# A minibinder interface on shikimate kinase

A tyrosine on a target helix is the landmark of this site, touching two helices of the starting 74-residue minibinder. The target is shikimate kinase from Candidatus Portiera aleyrodidarum. All structures and binding effects described here, however reasonable they look, are computed and not measured.

Target sequence: MLYKNIILIGPMLSGKSTIGKNLSKIFNCNFYDIDNEIEKICGCKIYEIFLLEGEKSFRKRENKIIKDFYKKNGVIISTGGGSIIKFKNRKLLKNNNILIYLYTSVSYQIKRLDKIFNNRPLLKCYNYKKKLNKIFKIREPIYHYIADIIINTEKKIELIIKEIKKRIKFIENN

Starting binder: MKKKTLKKIVKIMFSALGFFVDSKEEEKEFRESIKSYKKNGYSLKALVSVAREVKSPNLKKAFHILMKLFFVDV

In silico complex, binder last:
Amino acid sequence: MLYKNIILIGPMLSGKSTIGKNLSKIFNCNFYDIDNEIEKICGCKIYEIFLLEGEKSFRKRENKIIKDFYKKNGVIISTGGGSIIKFKNRKLLKNNNILIYLYTSVSYQIKRLDKIFNNRPLLKCYNYKKKLNKIFKIREPIYHYIADIIINTEKKIELIIKEIKKRIKFIENN
Amino acid sequence: MKKKTLKKIVKIMFSALGFFVDSKEEEKEFRESIKSYKKNGYSLKALVSVAREVKSPNLKKAFHILMKLFFVDV
């Protein structure tokens, strides 16, 4: 049973949701995906908010729901990749929580995208890699700076979960 | 977003969505989605409306992924 909350931070396609669900079963606790929670409250998909209201509106809703969730105890929370940009969010996420940065290189993000599209060449015609590199350059230093634990996700999920369990046990015993 | 950039992105999105069509029912729904988007003026609202109206689980999931990839900086 967890005493502190576990916060999973990291880029899109880092496996935050899959890893978070696995950890919640192991620790016998609830798992929350902040993006899903925003969708529940709004009654619409995140891309609807971005497209119809703009990013600023989404970030306000994101901050509000993070404020509600930092009060929980012993749960696992996955946050959106950009949640750490706003200082107010970083402060809330760091308060009495264990922050785990799920590191995933841009190359590995592209590999996972290709797998989703059955290795079809369509994404080769669109330079999505340039977009991911720009996001990585801005966000990775912040993830790295605020994290208590950094996990390389470019391996089997069983190894990732085993490493996370070991690192959490060490922190809780010290 | 510029309207010209939106058209390019949506064209790529529908091309990618086509790779998720596995049945005659899905093919029909895919084609109707393209028609509906065009009929409603190639707007952001039209795109969102089409994404909400897709019923096939495979196409709905694919559409969600593609919308997040191209339009959400999450």

Mutations are always in the binder. Each variant is built on and compared with the incumbent, the best design so far.

## Helices 3 and 4

The first variant has lysine in place of Arg52, which forms a salt bridge with target Glu48, and leucine in place of Phe70, which rests against target Tyr126. The pair is predicted to be tolerated, and the incumbent stays. Lysine keeps the salt bridge and leucine keeps the tyrosine contact, so both probably serve much as before.

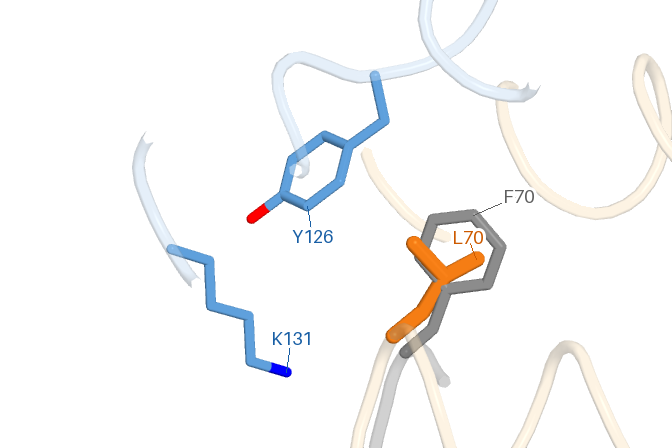
Leucine in place of Phe70 near target Tyr126 and Lys131, with the old side chain gray, the new one orange and target residues blue. Here and below, any dashes link polar atoms that lie close in one sampled model; the description keeps to bonds found in a majority of the models.

Next, the same leucine in place of Phe70 accompanies asparagine in place of Arg52, the partner of target Glu48. Predicted affinity is about the same, and neither mutation is kept. Asn52 hydrogen-bonds to the glutamate, suggesting that a neutral donor can stand in for the charge.

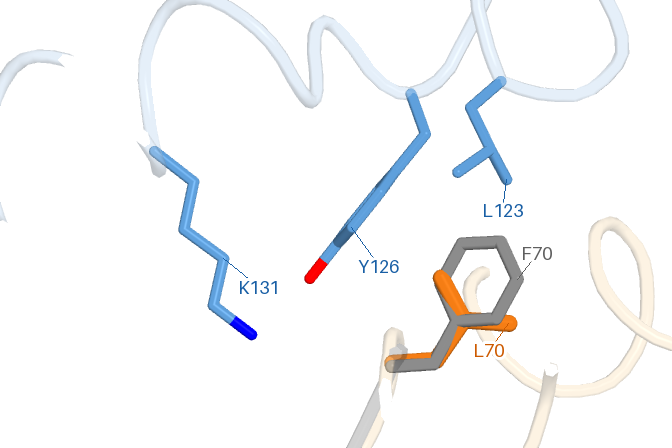
Leucine in place of Phe70, with target Leu123, Tyr126 and Lys131.

Leucine again replaces Phe70, now with arginine in place of His64, which lies against target Lys45 and Tyr47. No clear change is predicted, so the starting design remains the incumbent. Arg64 gains a salt bridge to target Glu39 but brings positive charge close to target Lys45, and the effects may cancel.

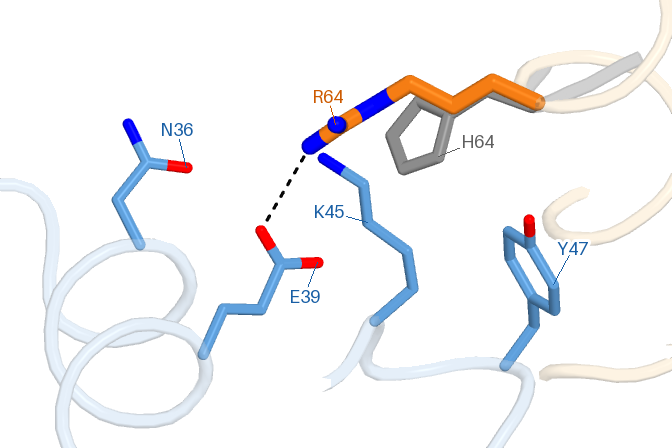
Arginine in place of His64, with target Asn36, Glu39, Lys45 and Tyr47.

## Helices 3 and 1

The following variant carries only proline in place of Leu44, a helix 3 residue touching target Leu51. It is predicted to be advantageous and becomes the incumbent. Proline touches the same leucine, so the contacts do not explain the gain. Its rigid ring may suit a position near the start of the helix.

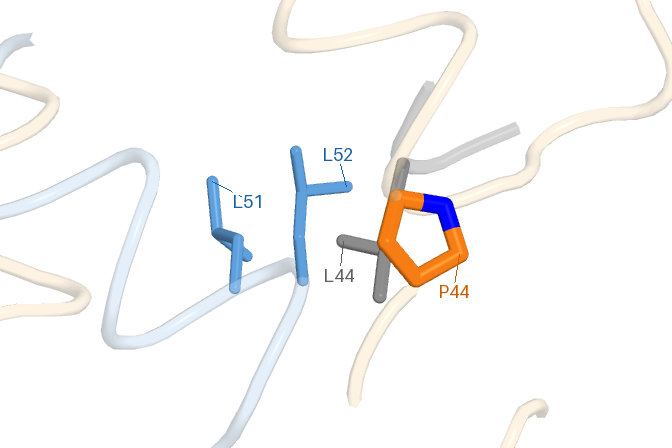
Proline in place of Leu44, with target Leu51 and Leu52.

Leucine in place of Pro44, beside target Leu51, is then combined with alanine in place of Val21, a loop residue with no persistent target contact. The result is a predicted loss, and the incumbent stands. Leu44 still meets target Leu51, and Ala21 has no lasting partner. This agrees with the earlier preference for proline, although the alanine may contribute.

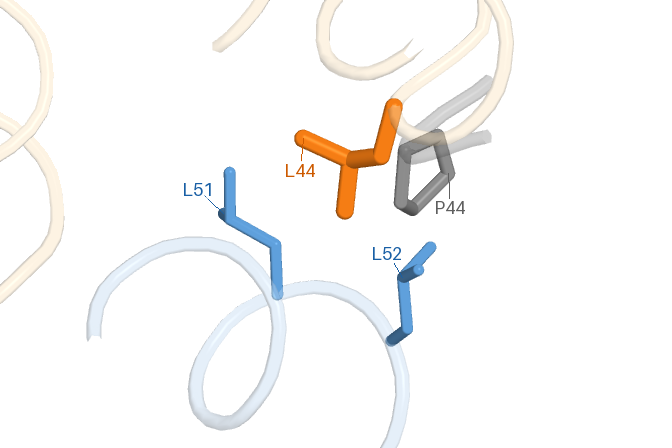
Leucine in place of Pro44, with target Leu51 and Leu52.

Helix 1 next receives asparagine in place of Ile9, which has no stable contact with the target. Predicted affinity hardly moves, and the mutation is set aside. Asn9 only grazes target Tyr126, as fits a peripheral position.

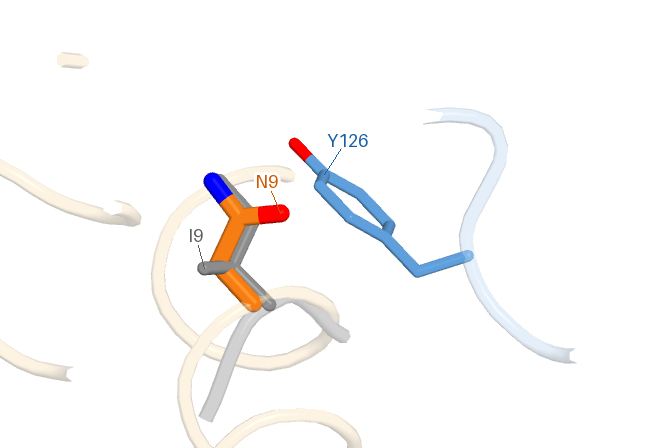
Asparagine in place of Ile9, with target Tyr126.

## The C-terminal tail and nearby helices

One variant combines tyrosine in place of Leu47, leucine in place of Ile65 and methionine in place of Val74. Leu47 brushes target Leu51, and Ile65 contacts target Phe117. The terminal Val74 touches target Met12 and makes backbone hydrogen bonds with target Gly81 and Arg139. The set is predicted to be severely damaging and is discarded. The binder cannot be placed reliably, so there are no new contacts to interpret. Added bulk may be responsible, but no mutation can be singled out.

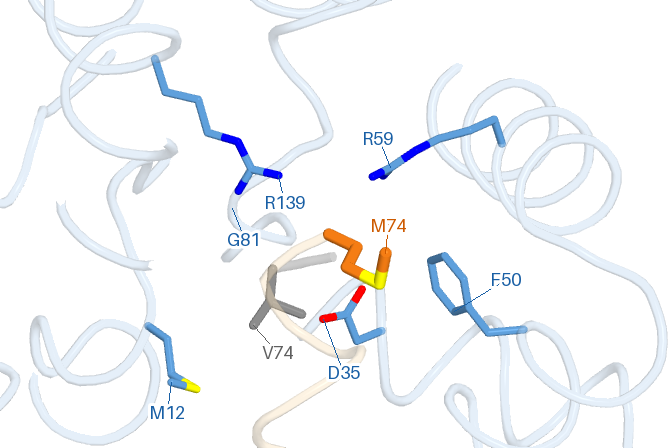
Methionine in place of Val74, with target Met12, Asp35, Phe50, Arg59, Gly81 and Arg139.

Another has aspartate in place of His64, phenylalanine in place of Leu69 and leucine in place of Asp73. His64 touches target Lys45 and hydrogen-bonds to target Tyr47, while Leu69 sits among target Met12, Leu113 and Tyr128. Asp73 forms salt bridges with target Arg59 and Arg139 but lies near target Glu55. Together the mutations are predicted to stabilize the complex, and they enter the incumbent.

Asp64 keeps the tyrosine hydrogen bond, and Phe69 extends its packing to target Lys131 and Leu132. Leu73 gives up the salt bridges, retaining a backbone hydrogen bond to target Arg139. Relief of repulsion from the glutamate and fuller packing are both plausible causes, which this variant cannot separate.

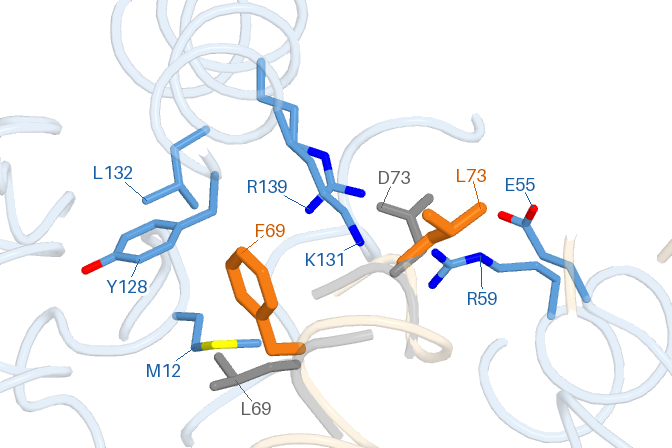
Phenylalanine in place of Leu69 and leucine in place of Asp73, with target Met12, Glu55, Arg59, Tyr128, Lys131, Leu132 and Arg139.

Pro44 and Phe71 both lean on target Leu51, and the next variant has phenylalanine in place of Pro44 and valine in place of Phe71. Predicted affinity is far lower, so the incumbent is retained. No trustworthy bound arrangement emerges. Crowding at position 44, lost coverage at position 71, or both could disrupt this hydrophobic patch.

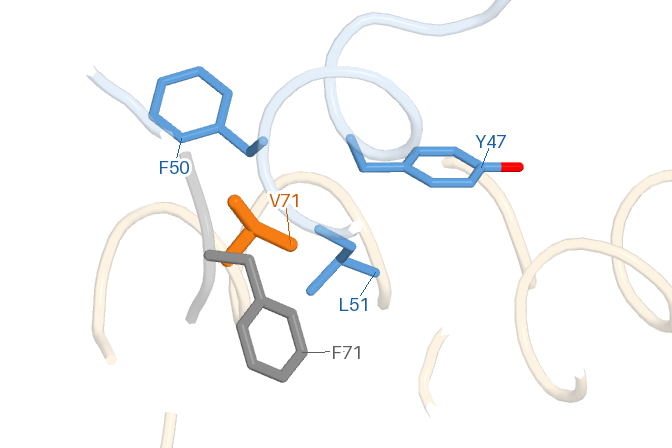
Valine in place of Phe71, with target Tyr47, Phe50 and Leu51.

Isoleucine in place of Leu47, at the fringe of target Leu51, comes with leucine in place of Phe69, which contacts target Met12, Leu113, Tyr128, Lys131 and Leu132. The combination is predicted to be neutral and is not adopted. Ile47 remains marginal, while Leu69 trades packing with target Lys131 and Leu132 for target Phe117. Either hydrophobic residue seems adequate at position 69, so the earlier gain probably owes more to position 64 or 73.

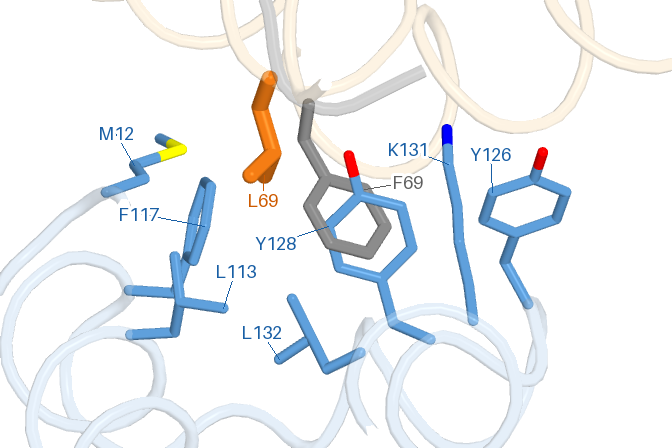
Leucine in place of Phe69, with target Met12, Leu113, Phe117, Tyr126, Tyr128, Lys131 and Leu132.

## The face around target Phe117 and Arg120

Here the mutations are leucine in place of Ala16, leucine in place of Phe20 and lysine in place of Asn58. The original residues respectively touch target Cys125, lie against target Phe117 and Arg120, and skim target Asn118. The variant is predicted to be tolerated, leaving the incumbent unchanged. Leu16 reaches target Phe117, Leu122 and Leu123, but Leu20 keeps only the phenylalanine contact and Lys58 has no regular partner. Binder Phe19 also loses its backbone hydrogen bond to target Arg120, so the losses may offset the added packing.

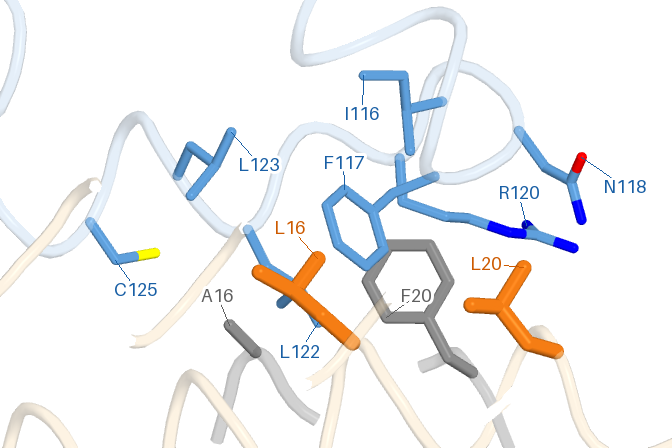
Leucine in place of both Phe20 and Ala16, with target Ile116, Phe117, Asn118, Arg120, Leu122, Leu123 and Cys125.

Tryptophan in place of Phe20, the neighbor of target Phe117 and Arg120, is paired with alanine in place of Ile65, which touches target Ile116 and Phe117. There is no appreciable predicted gain or loss, and neither is carried forward. Trp20 still covers the phenylalanine, whereas Ala65 falls out of regular contact. Ile65 may be dispensable, unless the larger ring compensates.

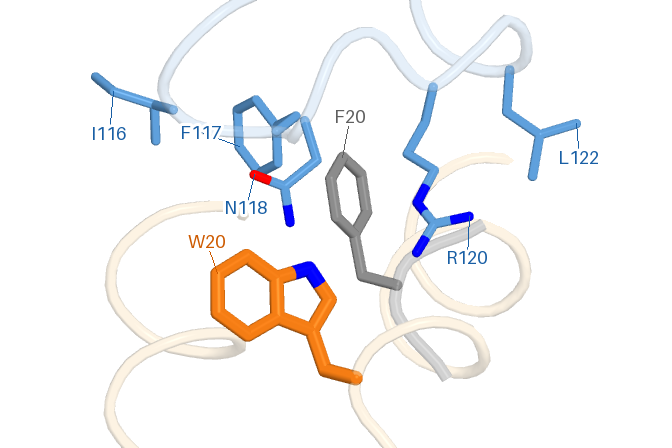
Tryptophan in place of Phe20, with target Ile116, Phe117, Asn118, Arg120 and Leu122.

Asparagine in place of Ile9, still without a persistent partner, returns alongside threonine in place of Phe19, which touches target Cys125 and makes a backbone hydrogen bond with target Arg120. This gives a predicted gain, and both mutations are kept. Thr19 preserves the hydrogen bond and nestles against the arginine, while binder Ala16 gains contact with target Leu123. Asn9 makes no lasting contact and was neutral alone in an earlier background, so the smaller, polar threonine is the likelier cause.

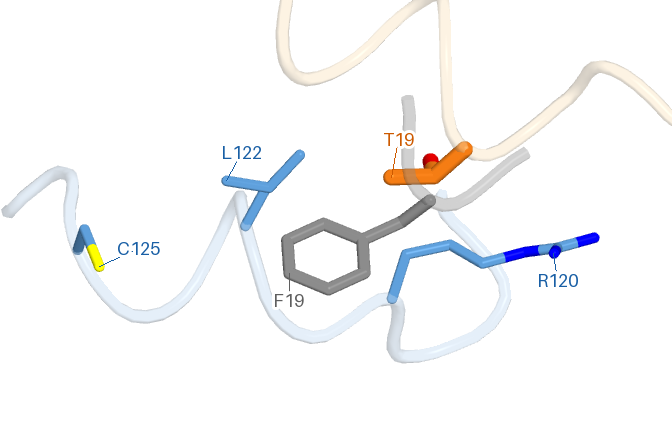
Threonine in place of Phe19, with target Arg120, Leu122 and Cys125.

## Around target Met12 and Leu51

The next variant has glutamine in place of Ser49, which lacks a consistent target contact, and phenylalanine in place of Lys68, which grazes target Tyr47. Predicted affinity is higher, making this the incumbent. Gln49 stays clear of the target. Phe68 settles against target Met12, which binder Phe69 leaves as it takes up packing with target Lys131. Aromatic rings pair well with methionine, a plausible source of the gain, although the mutations are not tested separately.

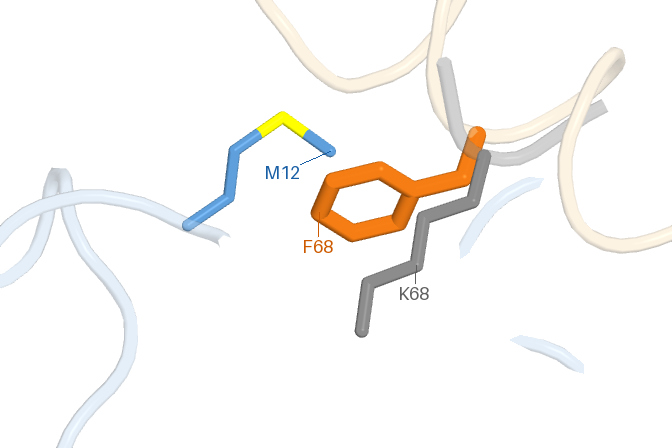
Phenylalanine in place of Lys68, with target Met12.

A further variant has tryptophan in place of Pro44, tyrosine in place of Arg52 and tyrosine in place of Leu73. Pro44 touches target Leu51, Arg52 pairs with target Glu48, and Leu73 contacts target Met12, Lys131 and Ile135. The set is predicted to destabilize the complex greatly and is dropped. Trp44 keeps the leucine contact, and Tyr52 exchanges the salt bridge for a hydrogen bond. Tyr73 loses target Met12 and a backbone hydrogen bond to target Lys131. Since a neutral residue was tolerated at position 52, bulk seems a likelier cause than lost charge, though the responsible position is unresolved.

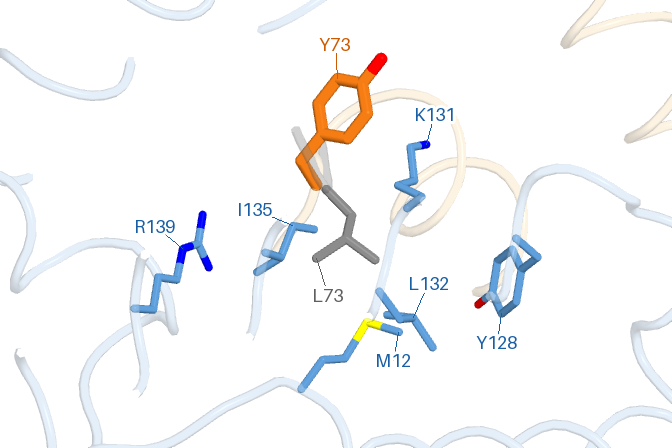
Tyrosine in place of Leu73, with target Met12, Tyr128, Lys131, Leu132, Ile135 and Arg139.

## The whole interface

The best design carries Asn9, Thr19, Pro44, Gln49, Asp64, Phe68, Phe69 and Leu73. Its predicted affinity is far higher than that of the starting binder, and its interface is modelled with confidence.

Final binder: MKKKTLKKNVKIMFSALGTFVDSKEEEKEFRESIKSYKKNGYSPKALVQVAREVKSPNLKKAFDILMFFFFVLV

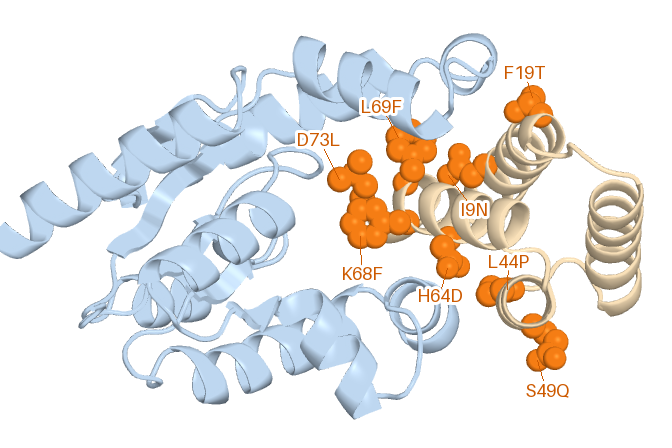
The final complex, with the target pale blue, the binder pale orange and side chains that differ from the start as orange spheres.

The predictions favor hydrophobic coverage with selected polar contacts. Binder Pro44, Val48 and Phe71 cover target Leu51, while binder Ala51, Met67 and Val72 surround target Tyr47. Binder Asp64 hydrogen-bonds to that tyrosine and pairs with target Lys45. Target Met12 is met by binder Phe68 and Leu73, and target Arg120 by binder Thr19 and Asp22.

Binder positions 20, 69 and 70, facing target Phe117, Tyr128 and Tyr126 respectively, appear to accept either an aromatic ring or leucine. Position 52 accepts a positive charge or a small hydrogen-bond donor toward target Glu48. The predictions argue against replacing Pro44, especially with a large aromatic residue. They also suggest caution over enlarging positions 47, 73 and 74 or shrinking Phe71, although each of those changes appears only in combination with others.